# Nanobody substitutions against a CHCH domain-containing protein

The target was a CHCH domain-containing protein from Caryophyllales.

Target sequence: MAASAVDAVGEPIPTSAVLMASSKHIGLRCHGENVEFLKCKKKDSNPEKCLDKGNQVTRCVFGLLRDLHQRCTKEMDSYVGCMYYHTNEFDLCRKEQQEFEKACPLE

Starting nanobody (numbered sequentially along the chain): QVQLVESGGGLVQAGGSLRLSCAASGFIVSRLNMYWYRQAPGKEREWVAAILTIGGSTEYADSVKGRFTISRDNAKNTVYLQMNSLKPEDTAVYYCYVLIPRDYWGQGTQVTVSA

Structure prediction before any mutation:
């Protein structure tokens, strides 16, 4: 559980617990951005050519995480807290996951 | 062994300022959303402010917006609530709070604002 990291402009990166707790929502809501990024990477192996597509994924993820927190504050905090406490052990946080997905259903 | 200890409360005249501290142990304050709540005599506990992990953003109840500022000092593992332009209706016991995954509350610190 290292110290917080920042992106290229100094913004804090979401912690692994936040990303793991929200992974299903991210996969669904940011599907289009992920697909465009992967298509770019598959077509061109130079990572610098896909920076714009990568930035689009990042913006989608940050926007989604804020939306989830606004809509299901307690349930998200509980699941993230559980994942933080158990070092991302999904099996130990299933109750919290179920309550989070009930409060913020997958689309 | 999660523990939250508030301090910095006291008696202050209307228009004055106080800074509350919430010293945390058993977890890293920058990794989880942290909250301040307050409870006035005879009233239910109400949310006051939040500091979020995402972008370090802050949120405030309408009643304190523009007057209170939540912040954190990661080196000291401490969250603060700077309270300016205090009013008698801000009189309450102030609590800091975190969810991991159960509720953890501090013991509270009394703030009394005299007219």
């Amino acid at each position: 559980m290292a110290a917080s990291a920042v992106d290229a402009v100094g913004e804090p990166i979401p912690t692994s617990a936040v990303l793991m707790a929200s992974s299903k929502h991210i996969g669904l809501r940011c599907h289009g951005e992920n697909v465009e990024f992967l298509k770019c990477k598959k077509k061109d192996s130079n990572p610098e050519k896909c920076l714009d597509k990568g930035n689009q994924v990042t913006r989608c993820v940050f926007g989604l995480l804020r939306d989830l927190h606004q809509r299901c504050t307690k349930e998200m905090d509980s699941y993230v807290g559980c994942m933080y406490y158990h070092t991302n052990e999904f099996d130990l946080c299933r109750k919290e996951q179920q309550e989070f997905e009930k409060a913020c259903p997958l689309e | 062994q999660v523990q939250l200890v508030e301090s910095g409360g006291g008696l202050v005249q209307a228009g004055g300022s106080l800074r509350l501290s919430c010293a945390a142990s058993g977890f890293i304050v920058s990794r989880l959303n942290m909250y301040w709540y307050r409870q006035a005599p005879g009233k239910e506990r109400e949310w006051v402010a939040a500091i979020l992990t995402i972008g370090g953003s802050t949120e405030y109840a309408d009643s304190v917006k523009g007057r209170f500022t939540i912040s954190r000092d990661n080196a000291k593992n401490t969250v603060y609530l700077q309270m300016n332009s205090l009013k008698p209706e801000d009189t309450a016991v102030y609590y800091c709070y975190v969810l991991i995954p159960r509720d953890y509350w501090g013991q509270g610190t009394q703030v009394t604002v005299s007219a």

Every structure and outcome here came from computational prediction, and none was measured in an experiment.

## Trial 1: Y35R

Y35R, in the binder's CDR1, was a predicted loss against the starting design, the first incumbent. The tyrosine had hydrogen-bonded to target H69 and D77 and packed against D77, whereas the variant had no reliable pose. Arginine could in principle pair with aspartate, but this site probably preferred a rigid ring holding a hydroxyl in place.

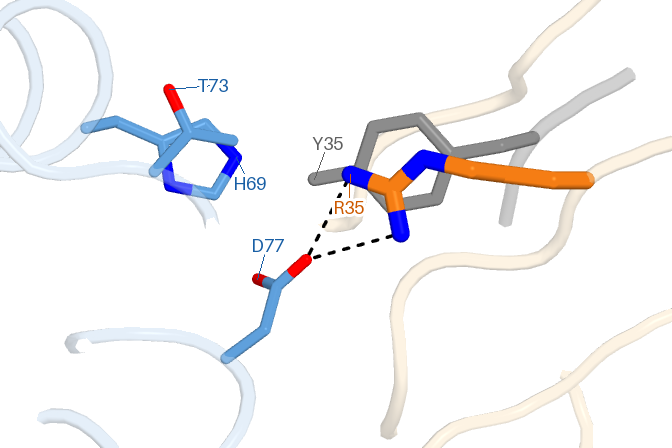
Y35R with target H69, T73 and D77, showing the old side chain in gray, the new one in orange and target residues in blue. Throughout, dashed lines are the polar contacts of just the one model drawn; the text counts only contacts that most of the models share.

## Trial 2: L99W

The CDR3 substitution L99W scored far below the incumbent. Leucine had rested against K74, D77 and S78 on a target helix, and with tryptophan the binder could not be placed with confidence. The indole may have been too bulky for that space.

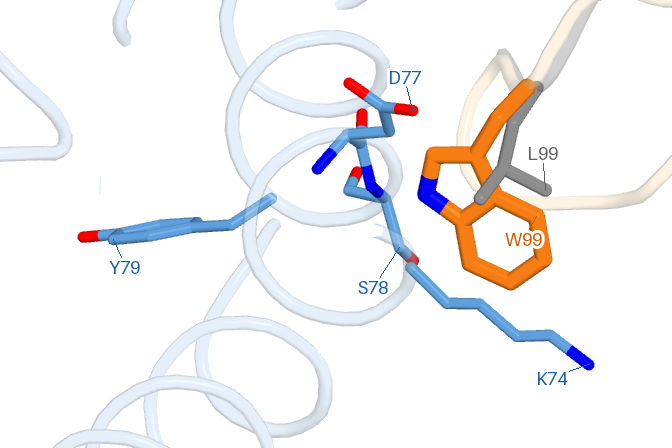
L99W laid onto the earlier design's pose, beside target K74, D77, S78 and Y79.

## Trial 3: T53V

T53V, in CDR2, scored level with the incumbent and was not kept. Exchanging a hydroxyl for a methyl turned a glancing contact with target V18 into nonpolar packing. Meanwhile binder S57 lost its hydrogen bond to target R66, so the effects may have cancelled.

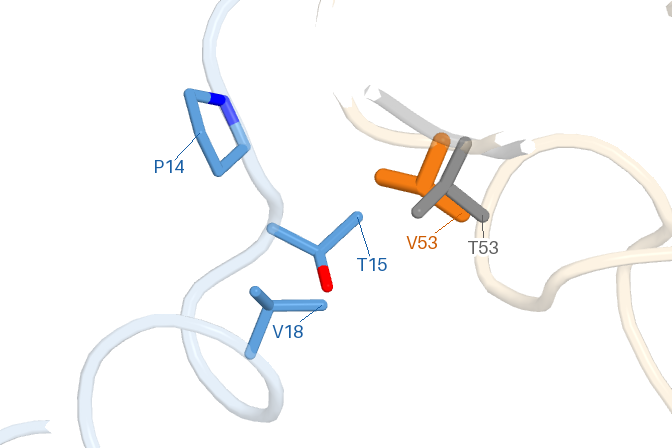
T53V near target P14, T15 and V18.

## Trial 4: I28L, L32Y, S57R

Together, I28L and L32Y in CDR1 and S57R in CDR2 brought a large predicted loss. Binder I28 had made a backbone hydrogen bond to target Y84, L32 had packed on target V80 and Y84, and S57 had hydrogen-bonded to target R66. No dependable pose emerged. Crowding by the tyrosine or repulsion between arginines was plausible, but neither was isolated.

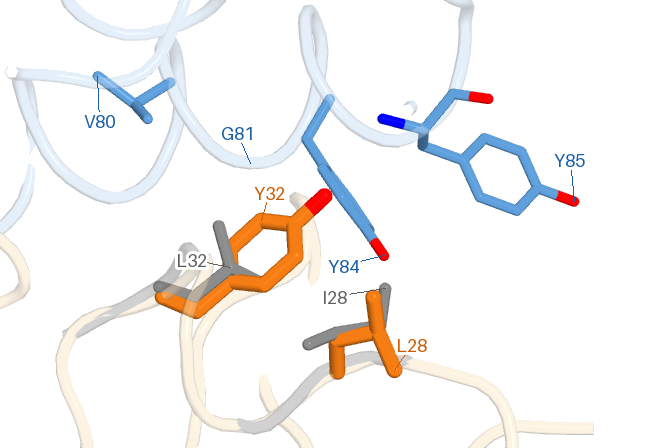
L32Y and I28L laid onto the earlier design's pose, with target V80, G81, Y84 and Y85.

## Trial 5: G55Y

With G55Y in CDR2, the prediction was essentially unchanged, and the incumbent stayed. Glycine had only grazed target P12, while tyrosine packed against target E11 and F62. There was evidently room for a ring, but the contacts did not explain why it earned nothing.

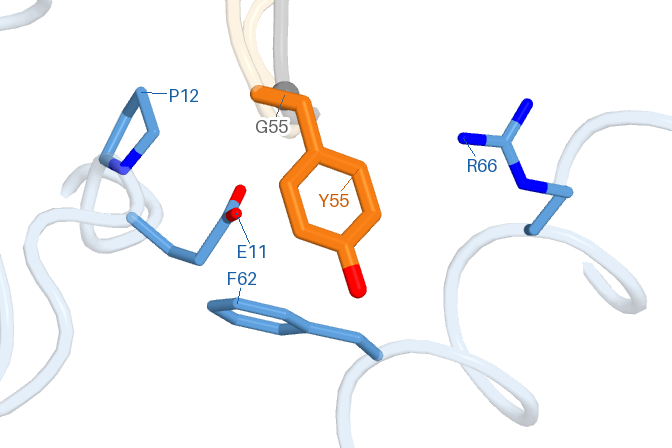
G55Y among target E11, P12, F62 and R66.

## Trial 6: I28L, R31G, S57A

The variant carrying I28L, R31G and S57A scored below the incumbent. Its pose was uncertain. Glycine removed the CDR1 side chain that had lain against target T15 and Y84, and alanine removed the hydroxyl that had bonded to target R66. Leucine retained the backbone through which I28 had bonded to target Y84, though it might have shifted the loop. Any of these could have contributed.

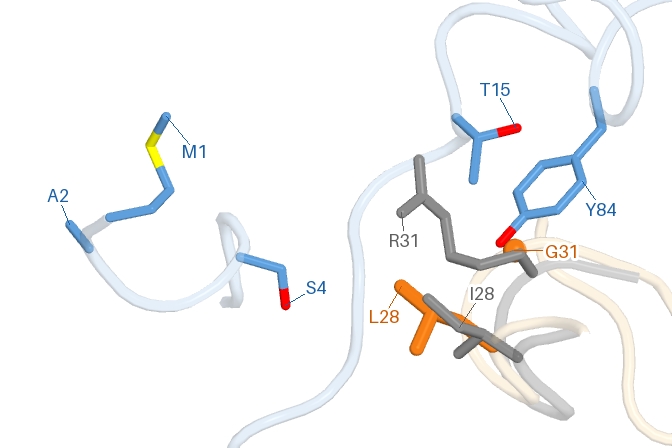
R31G and I28L with target M1, A2, S4, T15 and Y84.

## Trial 7: G56V

G56V, in CDR2, gave a predicted gain and became the incumbent. Glycine had made no consistent contact, whereas valine packed against P12 in a target loop. Binder I54 also gained packing on target H69, while binder L99 lost contact with target K74. Valine suited the nonpolar proline ring and may also have stiffened CDR2.

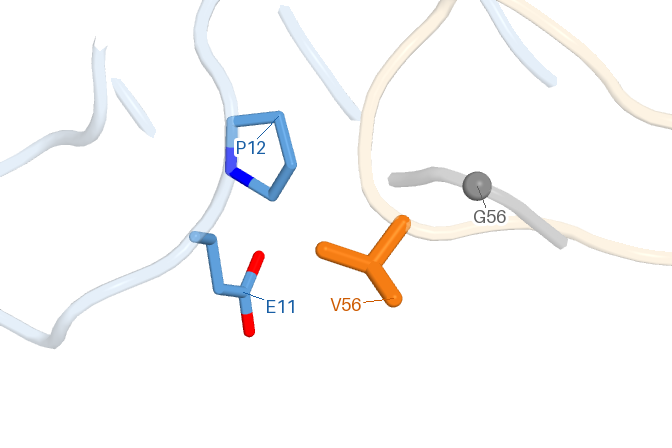
G56V beside target E11 and P12.

## Trial 8: N33T, L52I, D103N

A predicted loss followed from combining N33T in CDR1, L52I in CDR2 and D103N in CDR3. Binder N33 had hydrogen-bonded to target H69 and D77, which the shorter threonine scarcely reached, and binder Y35 lost its bond to H69 too. I52 still packed on H69, while N103 gave up the aspartate's faint contact with target K74. The weakened hydrogen-bond network was a plausible cause, though not a proven one.

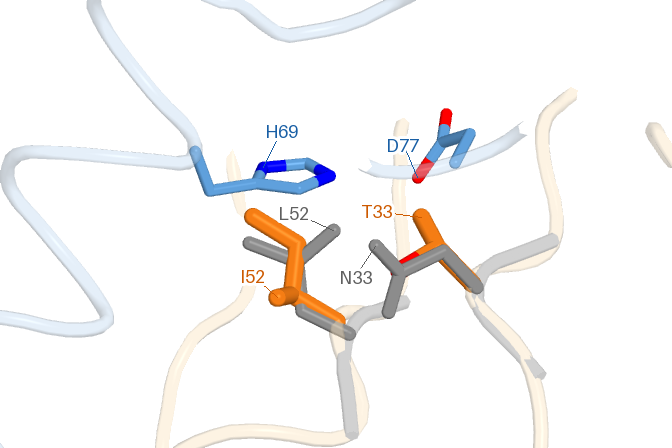
N33T and L52I with target H69 and D77.

## Trial 9: R31K

R31K scored about the same as the incumbent and was set aside. Lysine kept this CDR1 position's packing on target Y84 but not on T15, and binder L99 regained target K74. Another long, positively charged side chain apparently served as well as arginine.

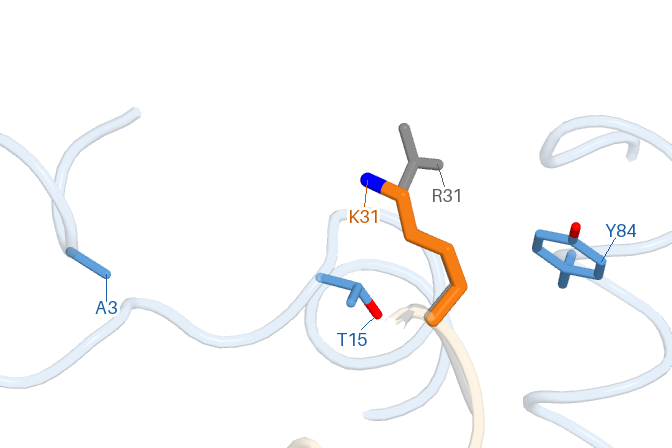
R31K near target A3, T15 and Y84.

## Trial 10: N33Y

For N33Y, the predicted loss was large. The small CDR1 amide had hydrogen-bonded to target H69 and D77, and the tyrosine variant found no convincing pose. With threonine having fallen short of these partners and tyrosine probably too big, the site seemed to need asparagine's size as well as its polarity.

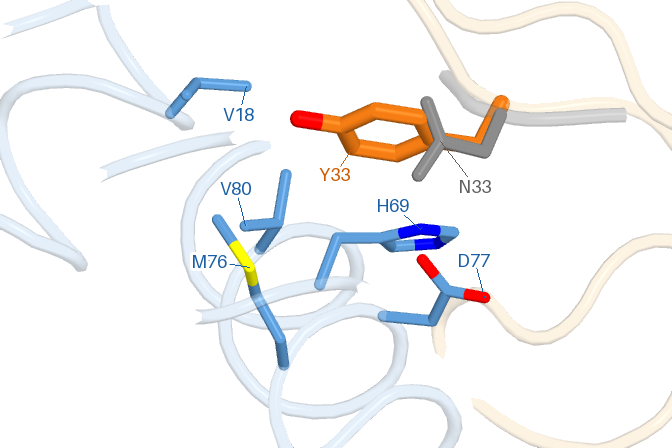
N33Y laid onto the earlier design's pose, among target V18, H69, M76, D77 and V80.

## Trial 11: I54L, L99E, D103W

Introducing I54L in CDR2 with L99E and D103W in CDR3 put the design far below the incumbent. Binder I54 had packed on target L65, R66 and H69, L99 on target D77 and S78, and D103 had brushed target K74. The new complex could not be modelled reliably. Glutamate next to target D77 suggested charge repulsion, but the reshaped residue 54 and the bulky tryptophan were also possible causes.

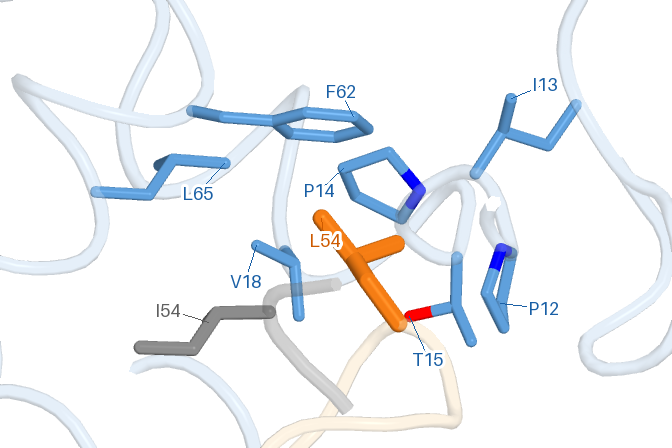
I54L laid onto the earlier design's pose, with target P12, I13, P14, T15, V18, F62 and L65.

## Trial 12: R31L

On its own, R31L produced a large predicted loss. Arginine had packed on target T15 and Y84, and leucine left the pose unresolved. Since lysine had given up T15 without penalty, that contact was an unlikely explanation. The results with lysine, leucine and, less directly, glycine suggested that length or positive charge mattered here.

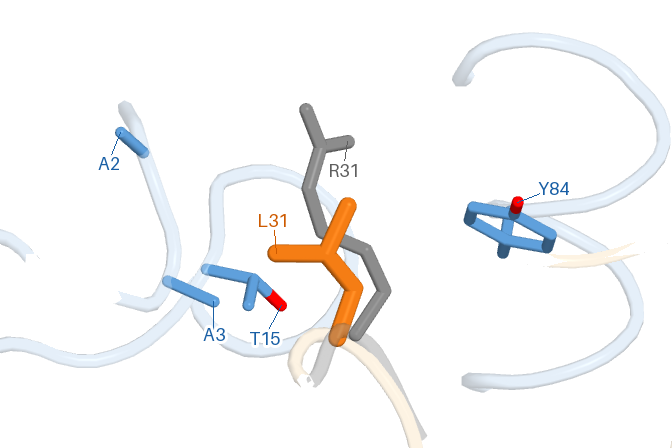
R31L laid onto the earlier design's pose, near target A2, A3, T15 and Y84.

## Trial 13: L52I

L52I alone scored below the incumbent. Both isomers packed on target H69, so the contacts offered no explanation, although branching nearer the backbone may have altered the fit. This substitution could therefore have accounted for some or all of the loss in trial 8.

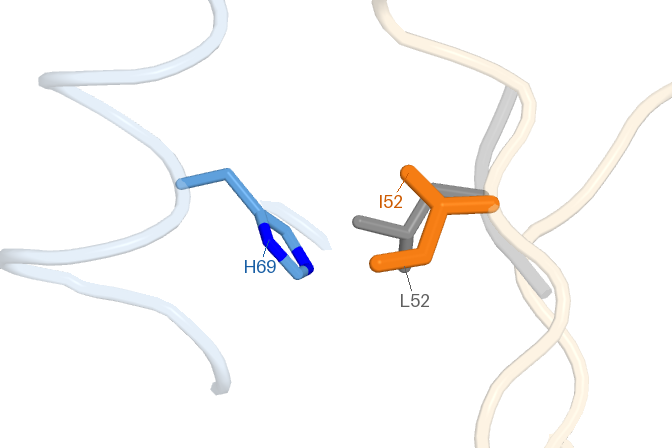
L52I against target H69.

## Trial 14: I28T, S57A, P101S

I28T, S57A and P101S, spread over the three CDRs, amounted to a predicted loss. Binder T28 preserved the backbone hydrogen bond to target Y84, but A57 could not hydrogen-bond to target R66 and made only slight contact. Binder P101 had packed on target C82 and E96, whereas serine merely skimmed target Y85. The lost bond and the lost packing were both credible causes.

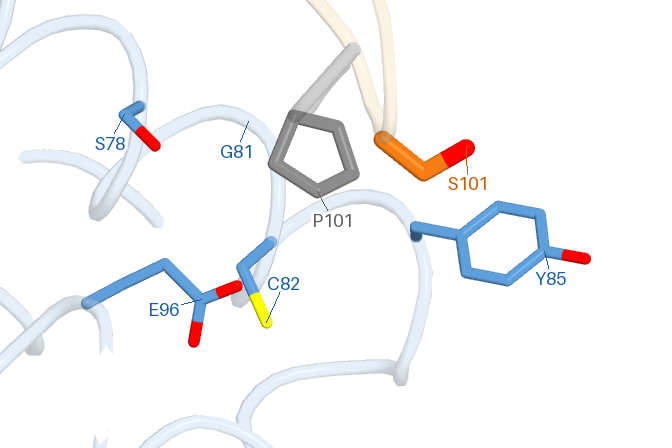
P101S with target S78, G81, C82, Y85 and E96.

## Trial 15: L32G, L99T, I100T

The set of L32G in CDR1 with L99T and I100T in CDR3 scored far below the incumbent. Binder L32 had covered target Y84, L99 target D77 and S78, and I100 target G81 and Y85. No trustworthy pose remained. All three substitutions removed hydrophobic bulk facing the same helical stretch, which probably mattered, though their shares were unknown.

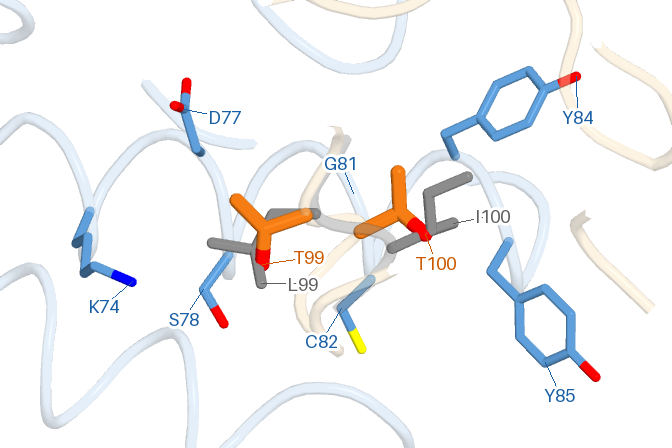
L99T and I100T laid onto the earlier design's pose, with target K74, D77, S78, G81, C82, Y84 and Y85.

## Trial 16: T53V

Tried again, T53V was a predicted gain and became the incumbent. Threonine had lightly touched target P14, T15 and V18, while valine packed on T15. The only difference in sequence from the neutral trial 3 was G56V, which may have positioned CDR2 so that the less polar side chain could settle against the target loop.

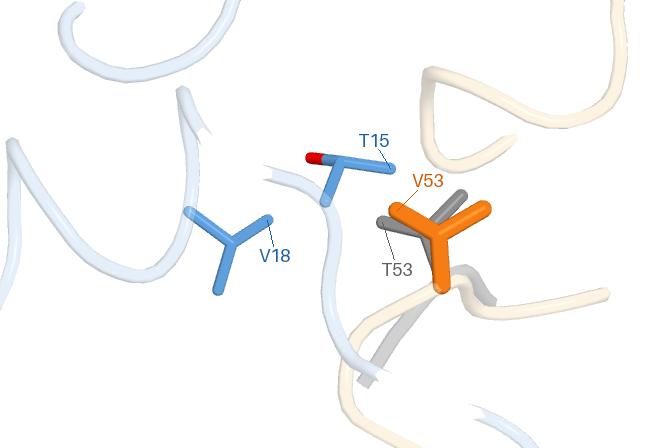
T53V beside target T15 and V18.

## Trial 17: R31K, S57N, P101K

R31K, S57N and P101K together scored above the incumbent and were carried forward. Binder K31 kept target Y84 and lost T15, as before. In CDR2, S57 no longer had a stable contact, while N57 packed on target P12. In CDR3, P101 had packed on target S78 and C82, whereas lysine lay along target C82, Y85 and H86 and hydrogen-bonded to H86.

Binder V53 also gained a backbone-to-backbone hydrogen bond with target T15, and binder V56 packed on target R66. R31K had been neutral in an earlier background, which pointed tentatively to the other two substitutions, but neither was tested alone.

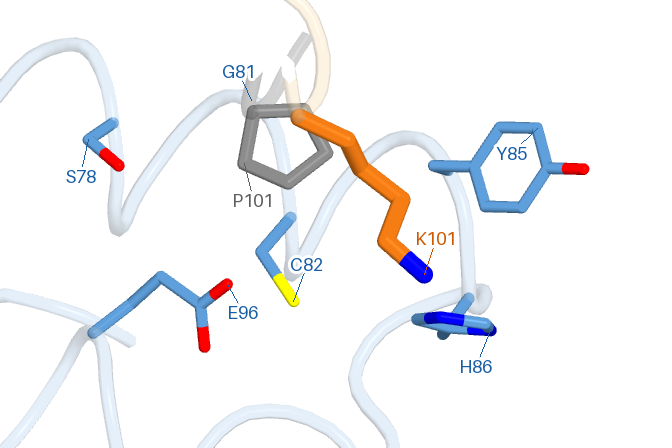
P101K with target S78, G81, C82, Y85, H86 and E96.

## The final design and what the target favored

The best design overall carried R31K, T53V, G56V, S57N and P101K. It scored far above the start, and its predicted interface was of moderate confidence.

Final sequence: QVQLVESGGGLVQAGGSLRLSCAASGFIVSKLNMYWYRQAPGKEREWVAAILVIGVNTEYADSVKGRFTISRDNAKNTVYLQMNSLKPEDTAVYYCYVLIKRDYWGQGTQVTVSA

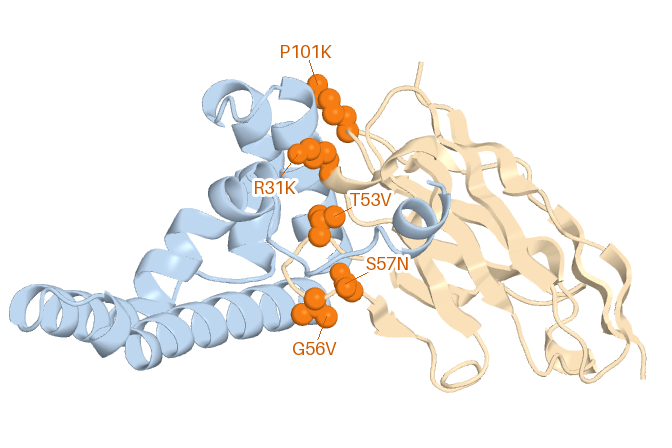
The whole final complex, with the target pale blue, the binder pale orange and side chains that differ from the start as orange spheres.

The predictions favored a polar core in which binder N33 and Y35 hydrogen-bonded to target H69 and D77, with leucine at binder position 52 against H69. Around target Y84, they retained packing by binder F27 and L32 and a backbone hydrogen bond from I28, and preferred arginine or lysine at position 31. Binder L99 and I100 supplied medium-sized aliphatic side chains against target D77, S78 and Y85, while the long, polar-tipped K101 reached target H86.

The clearest predicted gains came from small nonpolar side chains in CDR2: valine at 56, then valine at 53, which helped only once V56 was present. In the final model, binder V53 and N57 met the target loop at T15 and P12, V56 lay on target R66, and I54 packed on target V18, L65 and H69. Salt bridges joined binder E59 to target R66 and binder D103 to target K74, though their separate value was untested.

The predictions argued against large aromatic rings at binder positions 33 and 99, arginine at 35, leucine at 31 and isoleucine at 52. On weaker evidence from combined substitutions, they also disfavored shrinking the hydrophobic residues at 32, 99 and 100 or placing an acidic side chain beside target D77.